A binder for this site must cover exposed hydrocarbon and aromatic side chains while accommodating the acids and bases scattered among them. Burying a greasy surface can pay, but taking a charge out of water has a price. The target is a Gti1/Pac2 family domain-containing protein from Nectriaceae, and the binder is a helical miniprotein of 93 residues.

Target sequence: MSVSPTYKGYVASTQDALILFEACLTGQLHHISRQLHEDERPSLVVSGNVFVYEQHSSGIVRWTDGIRWGAPEVVNDFHLYRQLVADLDASESDRNLDNWLEMTRSTDAGLFLGALNFPELRKYTISVTVRGISHHLVGYFTLSAALGGELRVPTLDPGLCTLSPREELLSQRFIAPAENGDDVHQNES

Starting binder: MSEEEFAERLRELLGEEKFEEFVRLPRKFLDIIREYPPEKDEIPEEKLEELRKIVEEVGELDNLIAFLVIKDGLEDAVKKYERVKRKKEEEEQ

Predicted starting complex, target first:
């Protein structure tokens, strides 16, 4: 049986994540029951997919997605990753930045539209403990898809926005997720 | 996508009050960029540090998408200042 994402949309804040954890705990949304297979990744590791899993029952020790990620940045309660893109097109990357800078010089509005010049996939993660069991959320987005699409965040999603996270979730001390086993490392050999 | 559609999506994600605060930070950054374009390599170190501090202040926003809309462009622009400076120093050796 193939895996489907827990949620189609974006997690933009801690409250969004808590709603998704609660939805999984109540059974409105499903936990992922296993790691993604390599052949599933191209269709599942895409902007707008969110995966929530319980560590023990899924057997996922380390979430893997086959993408090279830069070093994580901690933003609020999240670890945030930017896809490393092979630099065969260094001149194109500089040209895109130059276009963005030129747009920002022309109008203040160019700042916002220029964000579409940064197409790299982003991954964000957040983890909680519920009754001594670790739960993890992994989501993916590009800026252009998140800002241009019809997909919503949980706090604006009519099916989810009234869900109240249980007290255990509201009083969380967020834990660092297990180190990703994906291709984050720079090889030294 | 038009500028108005883009701005409306951000207002929806942030709320009006936070959207106005969100716009303030990149305007400070733009004022510095317009005075000291990266290709000129004439930015004073204290102004470059000011740009870095704006990037840090954006990191305190309570919305990952809005954070990245500003941060990626600002951070990459700061890196361009550094690359231009490095290239000039190499050519002068």
């Amino acid at each position: 049986m193939s895996v489907s994402p827990t949620y189609k949309g974006y997690v933009a804040s801690t409250q969004d994540a808590l709603i998704l954890f609660e939805a999984c705990l109540t059974g409105q949304l499903h936990h992922i029951s296993r790691q993604l297979h390599e052949d599933e990744r191209p269709s599942l590791v895409v902007s707008g997919n969110v995966f929530v899993y319980e560590q023990h029952s899924s057997g996922i020790v380390r979430w893997t997605d086959g993408i090279r990620w830069g070093a994580p940045e901690v933003v609020n309660d999240f670890h945030l990753y930017r896809q490393l893109v092979a630099d065969l097109d260094a001149s194109e990357s500089d040209r895109n930045l130059d276009n963005w800078l030129e747009m920002t010089r022309s109008t203040d509005a160019g700042l916002f539209l220029g964000a579409l010049n940064f197409p790299e996939l982003r991954k964000y993660t957040i983890s909680v403990t519920v009754r001594g069991i670790s739960h993890h959320l992994v989501g993916y987005f590009t800026l252009s898809a998140a800002l241009g699409g019809e997909l919503r965040v949980p706090t604006l999603d009519p099916g989810l926005c009234t869900l109240s996270p249980r007290e255990e979730l509201l009083s969380q001390r967020f834990i660092a997720p297990a180190e990703n086993g994906d291709d984050v490392h720079q090889n030294e050999s | 996508m038009s500028e108005e559609e883009f701005a409306e999506r951000l207002r929806e994600l942030l709320g009006e009050e936070k959207f106005e605060e969100f716009v303030r930070l990149p305007r400070k950054f733009l004022d510095i960029i317009r005075e000291y374009p990266p290709e000129k390599d004439e930015i004073p170190e204290e102004k470059l540090e000011e740009l870095r501090k704006i990037v840090e202040e954006v990191g305190e926003l309570d919305n990952l998408i809005a954070f990245l809309v500003i941060k990626d462009g600002l951070e990459d622009a700061v890196k361009k200042y550094e690359r231009v400076k490095r290239k000039k120093e190499e050519e002068e050796q």

All structures and effects on binding here are computational judgements of a modelled interface, never measurements. Each step changes the template, meaning the best binder so far, and is compared with it.

Problem: Does Leu68Val compromise recognition of the target?

Solution: No, predicted recognition improves, and Val68 enters the template. In the binder's fourth helix, leucine touches the target's Leu80, Arg122 and Phe141. Valine keeps Phe141 and trades the others for Leu143, suggesting that a shorter branched side chain fits this hydrophobic spot better.

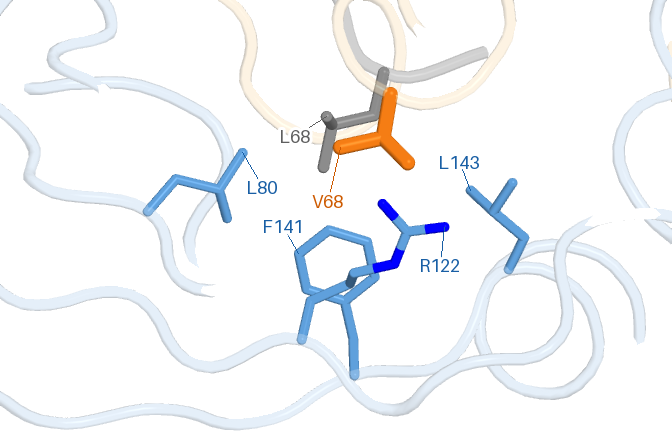
Leu68Val near Leu80, Arg122, Phe141 and Leu143, with the old side chain gray, the new one orange and target residues blue. In every panel, a dashed line is a polar contact in that particular model; the discussion ignores those that don't recur across predictions.

Problem: True or false: Asp62Glu with Val69His would boost affinity.

Solution: False; predicted affinity falls sharply, and the template stands. Loop residue Asp62 only grazes the target, whereas Val69, in the fourth helix, rests against the target's Phe112 and Leu143. The variant cannot be placed reliably. A larger, polar histidine may suit that greasy spot poorly, but either change could be responsible.

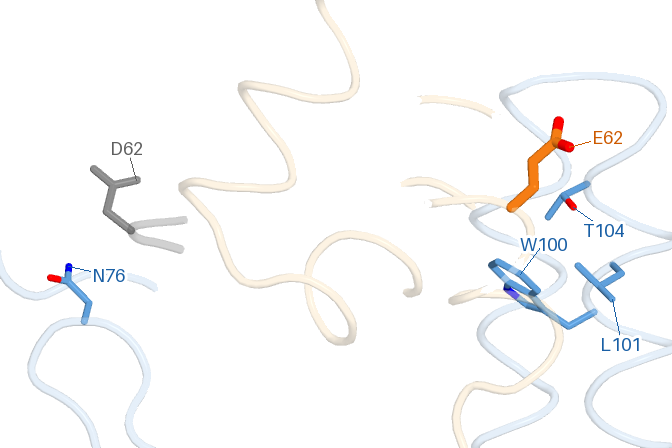
Asp62Glu, with the variant laid onto the template's pose, and the target's Asn76, Trp100, Leu101 and Thr104.

Problem: Does Phe22Tyr with Val69Pro give the target a stronger partner?

Solution: No, a far weaker one is predicted, so neither change stays. Both original residues touch the target's Phe112, and again no trustworthy binding arrangement emerges. Proline could disrupt the fourth helix, while tyrosine brings a hydroxyl to a nonpolar contact on the second; their effects cannot be separated.

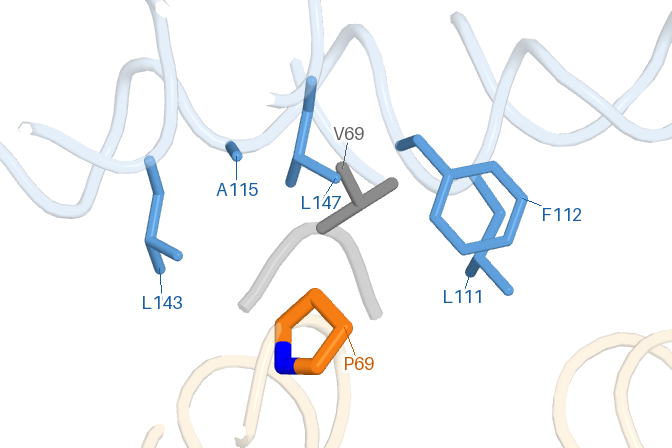
Val69Pro with the target's Leu111, Phe112, Leu143 and Leu147.

Problem: How does Leu30Glu affect recognition?

Solution: Predicted recognition looks essentially the same, and the template keeps leucine. Either side chain reaches from the second helix to the target's Thr104. The position is probably exposed enough for a carboxylate to stay in water.

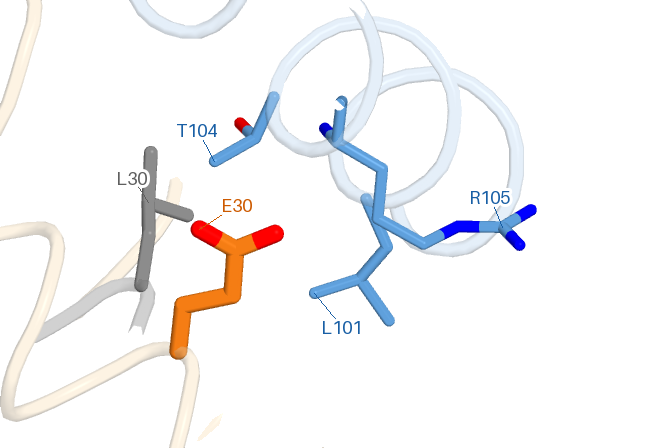
Leu30Glu beside the target's Leu101, Thr104 and Arg105.

Problem: Does Phe19Ser compromise recognition?

Solution: No, recognition is predicted to be unaffected, and the template stands. Neither residue at this second-helix position makes lasting contact with the target, which may explain why losing a whole ring matters so little.

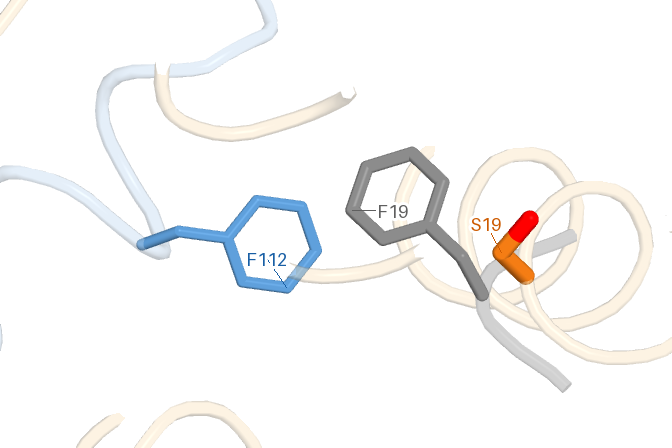
Phe19Ser with the target's Phe112.

Problem: True or false: Arg27Met would boost affinity.

Solution: False; predicted affinity stays level, and arginine remains. From the second helix it forms a salt bridge with the target's Asp108, while methionine touches that residue without pairing charges. The bridge seems dispensable, as those exposed to water often are.

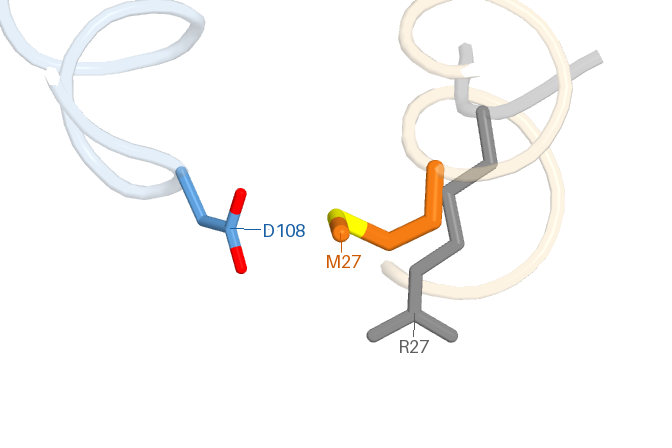
Arg27Met beside the target's Asp108.

Problem: Would Leu61Ser with Arg83Asn make a stronger partner?

Solution: No, an equivalent one is predicted, and neither is adopted. Position 61, in the third helix, only brushes the target's Val75 with either side chain. In the fourth helix, Asn83 gives up arginine's salt bridge to the target's Asp94, apparently at little net cost.

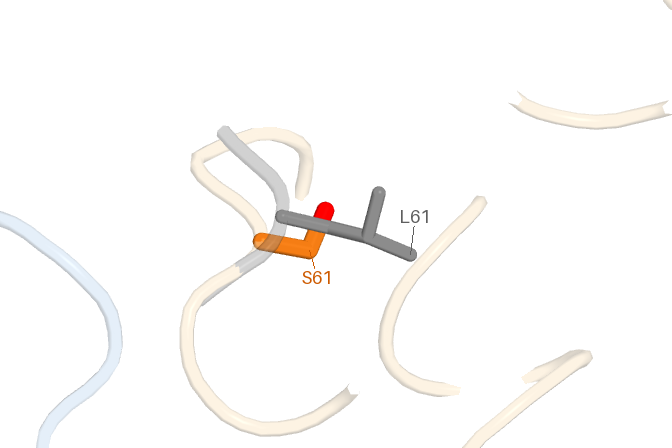
Leu61Ser, with no target residue close enough to be drawn.

Problem: What do Ile33Met and Lys80Arg together do to recognition?

Solution: Predicted recognition hardly moves, so the template stands. Methionine, in the second helix, keeps the target's Leu101 and also reaches Trp100. Arginine, in the fourth, retains lysine's contacts with the target's Leu97 and Asp98 and adds a salt bridge and hydrogen bond to Asp94. Extra contacts need not bring an advantage.

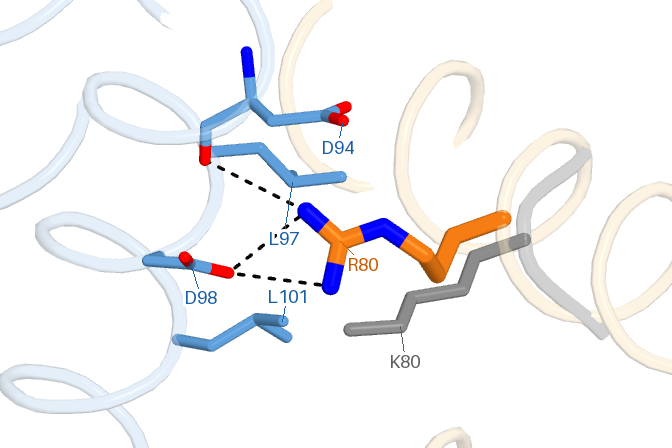
Lys80Arg with the target's Asp94, Leu97, Asp98 and Leu101.

Problem: Does Leu10Lys compromise recognition?

Solution: Yes, predicted recognition suffers, and leucine stays. From the first helix it covers the target's Phe112 and Leu147. Lysine hydrogen-bonds to the backbone of Leu147 but leaves Phe112, and the binder's Arg9 loses its bonds to the target's backbone. A charge seems a poor exchange for hydrophobic cover here.

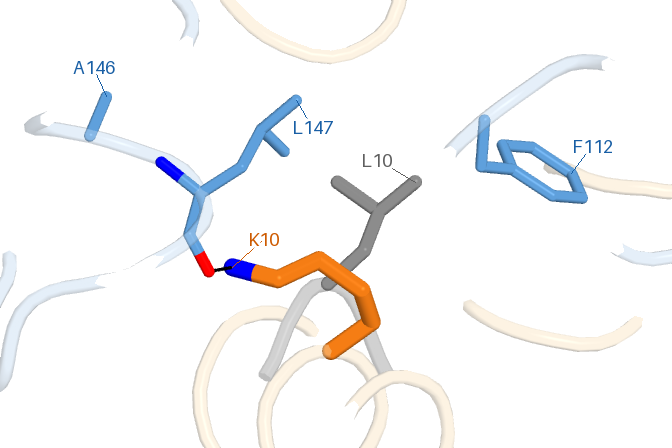
Leu10Lys near the target's Phe112, Ala146 and Leu147.

Problem: True or false: Ile33Val would boost affinity.

Solution: False; computed affinity is about the same, and isoleucine remains. Its contact with the target's Leu101 dwindles to a graze with the shorter valine. Since methionine is also tolerated, this position probably carries little of the interface.

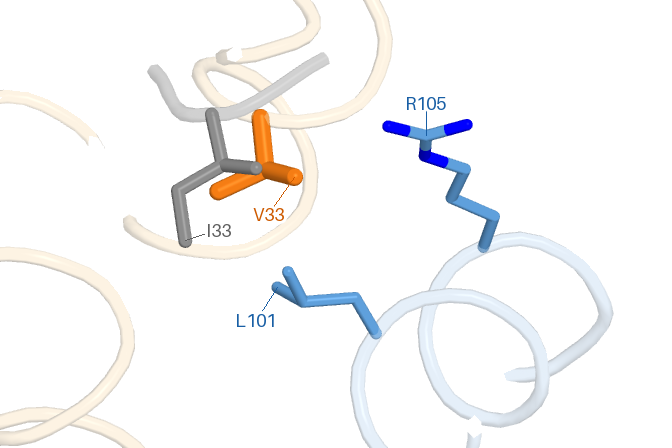
Ile33Val near the target's Leu101 and Arg105.

Problem: Does Phe6Leu with Asp76Ala give the target a stronger partner?

Solution: Yes, a much stronger one is predicted, and both join the template. In the first helix, Leu6 keeps the target's Phe112 but lets go of Leu113 and Leu147. In the fourth, Asp76 lies against the target's Leu97, whereas alanine settles against Trp100 and Phe118. Removing a carboxylate from hydrophobic surroundings plausibly helps, though neither change is tested alone.

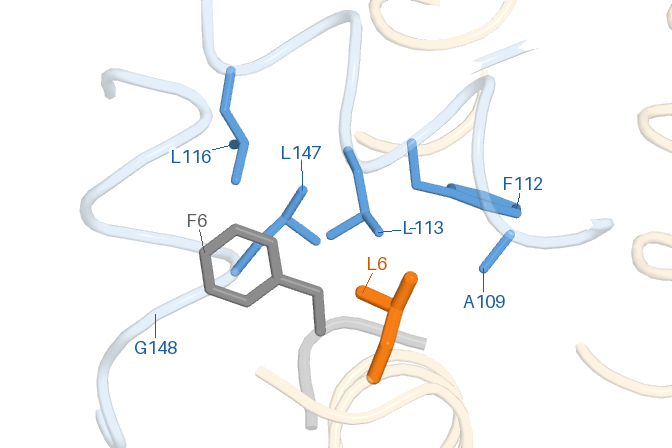
Phe6Leu among the target's Ala109, Phe112, Leu113 and Leu147.

Problem: What is the effect of Arg83Tyr on recognition?

Solution: Predicted recognition suffers badly, so arginine stays. The salt bridge to the target's Asp94 disappears, tyrosine finds no stable partner, and the binder's Phe29, Gly59 and Asp62 lose contacts too. Yet asparagine also gives up that bridge with little effect, in an earlier template. The bulky ring may be the trouble, but the contacts do not settle it.

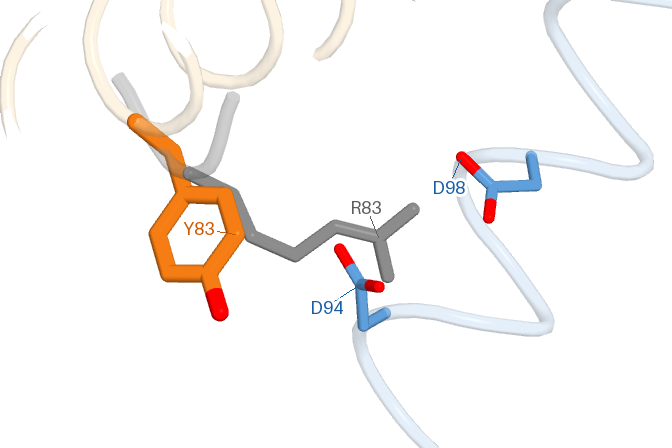
Arg83Tyr near the target's Asp94 and Asp98.

Problem: Does Pro26Leu with Gly73Ser compromise recognition?

Solution: No, predicted recognition improves, and both are carried forward. In the second helix, Leu26 keeps proline's contact with the target's Phe112 and adds Leu111. In the fourth, Ser73 lies against the target's Trp100 and Leu111, which glycine only skims. The pair may fill space and steady the helices, but the credit cannot be divided.

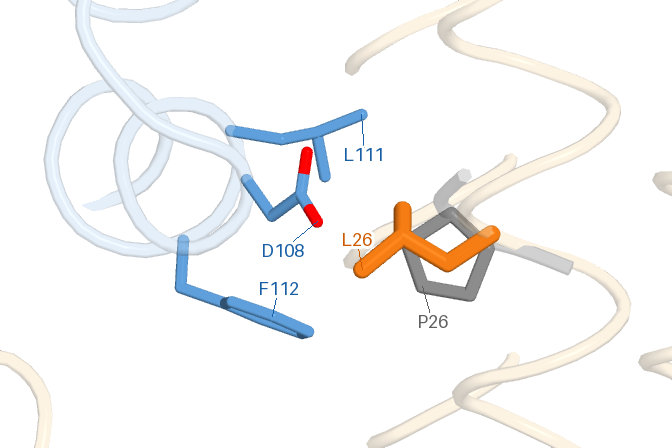
Pro26Leu beside the target's Asp108, Leu111 and Phe112.

Problem: True or false: Ile70Val with Lys80Ser would boost affinity.

Solution: False; predicted affinity holds level, and the template stands. In the fourth helix, Ile70 has no lasting contact and valine just grazes the target's Phe112. Ser80 still touches the target's Leu97 but forfeits salt bridges to Asp94 and Asp98, which therefore look optional.

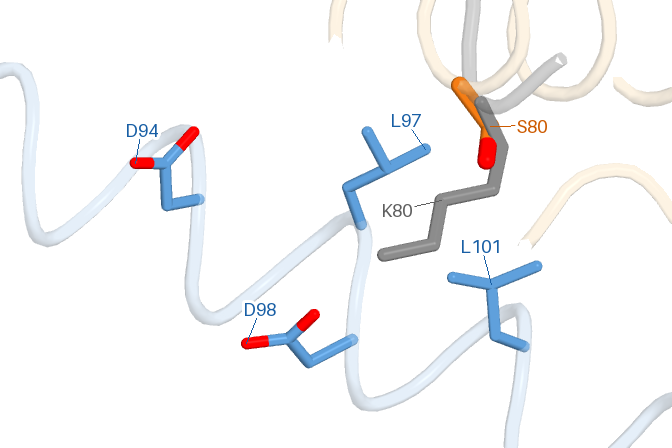
Lys80Ser with the target's Asp94, Leu97, Asp98 and Leu101.

Problem: Would Phe67Arg with Val68Ala make a stronger partner?

Solution: No, a far weaker one is predicted, and both are dropped. Phe67, in the fourth helix, covers the target's Glu73, Val75 and Leu80; arginine pairs with Glu73 and keeps Val75 but abandons Leu80. Ala68 meets the target's Phe141 and Leu143 with less bulk than valine, and the binder's Val69 loses Leu143. Together they probably thin the hydrophobic core of the interface.

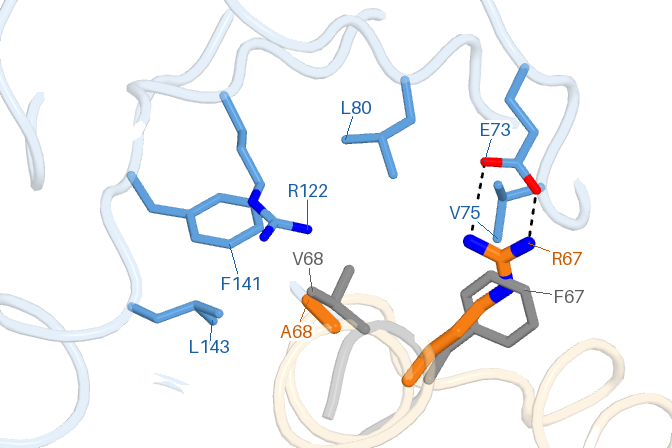
Phe67Arg and Val68Ala with the target's Glu73, Val75, Leu80, Phe141 and Leu143.

Problem: How do Glu3Tyr and Asn63Leu together affect recognition?

Solution: Predicted recognition deteriorates greatly, and the template stands. Glu3, in the first helix, hydrogen-bonds to the target's Thr107 and touches Ala109, while tyrosine holds neither. Loop residue 63 goes from grazing the target's Ala12 to a backbone hydrogen bond with Asn76. The whole binder shifts and its Arg9 loses contacts, so either change could be the cause.

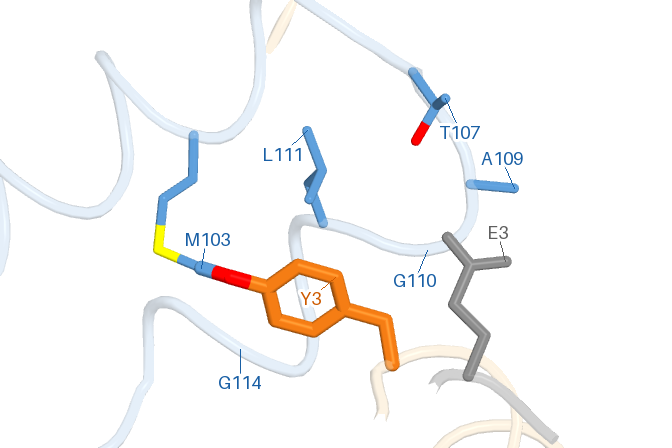
Glu3Tyr near the target's Thr107, Ala109 and Leu111.

Problem: Does Ala77Val with Lys80Tyr compromise recognition?

Solution: No, predicted recognition is much the same, and neither is kept. In the fourth helix, valine touches the target's Trp100 as alanine does. Tyrosine exchanges lysine's salt bridges and Leu97 contact for the target's Leu101. Position 80 again appears permissive.

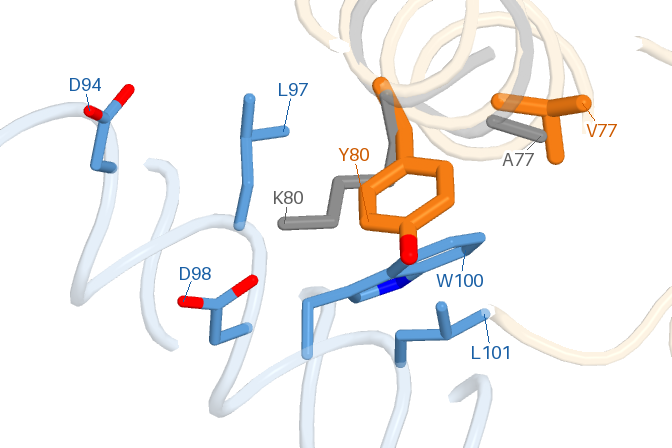
Lys80Tyr and Ala77Val with the target's Asp94, Leu97, Asp98, Trp100 and Leu101.

Problem: True or false: Ala77Glu with Arg83Ile would boost affinity.

Solution: False; predicted affinity drops steeply, and the template stands. The binder shifts, with Glu77 meeting the target's Leu111 instead of Trp100. Ile83 loses arginine's hydrogen bond to the target's Ser93 and lies against Leu97 and Trp100. An acid on this greasy face is a plausible culprit, but so is a bulky hydrophobic residue at 83.

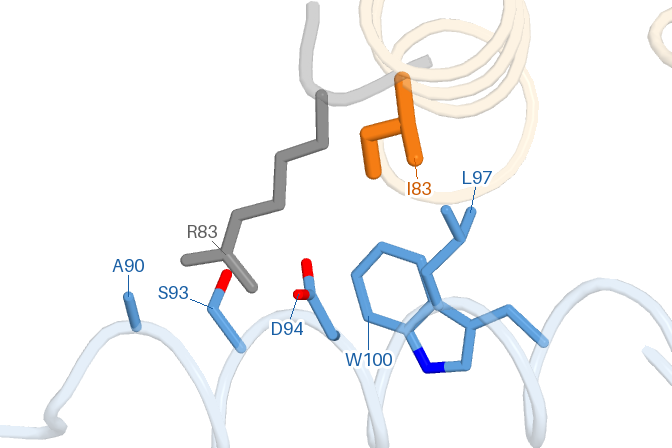
Arg83Ile near the target's Ser93, Asp94, Leu97 and Trp100.

The best design overall carries Phe6Leu, Pro26Leu, Leu68Val, Gly73Ser and Asp76Ala. It is predicted to bind far better than the start, through a confidently modelled interface.

Final binder: MSEEELAERLRELLGEEKFEEFVRLLRKFLDIIREYPPEKDEIPEEKLEELRKIVEEVGELDNLIAFVVIKDSLEAAVKKYERVKRKKEEEEQ

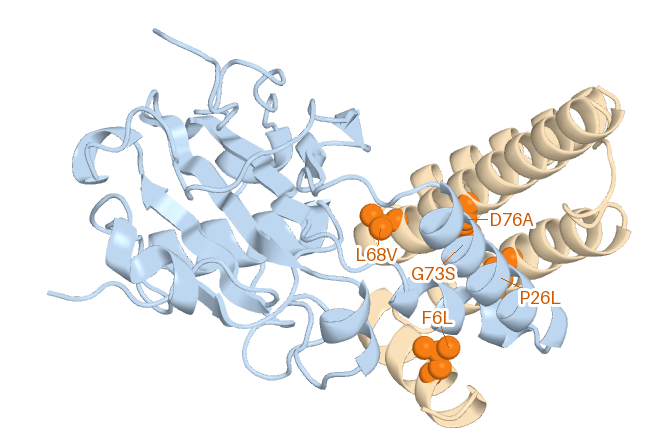
The final complex, with the target pale blue, the binder pale orange and side chains that differ from the start as orange spheres.

What does this target want? The predictions favor well-fitted hydrophobic cover. The binder's fourth helix supplies much of it, with Leu64 and Phe67 over the target's Val75, and valines at 68 and 69 against the patch formed by Phe141, Leu143 and Phe112. Further along, small uncharged residues at binder positions 73, 76 and 77 suit the target's Trp100. The binder's Leu6, Leu10, Phe22 and Leu26 surround the target's Phe112.

Among the binder's polar residues, the predictions favor keeping Arg83, Glu3 and the backbone hydrogen bonds made by Arg9, though the evidence for the last two is indirect. Positions 19, 27, 30, 33, 61, 70 and 80 tolerate the changes tried, and extra salt bridging from 80 brings no evident gain.

The clearest things to avoid are lysine at binder position 10 and tyrosine at 83. Paired changes also argue, less certainly, against charges at 67, 76 or 77, alanine at 68, and histidine or proline at 69.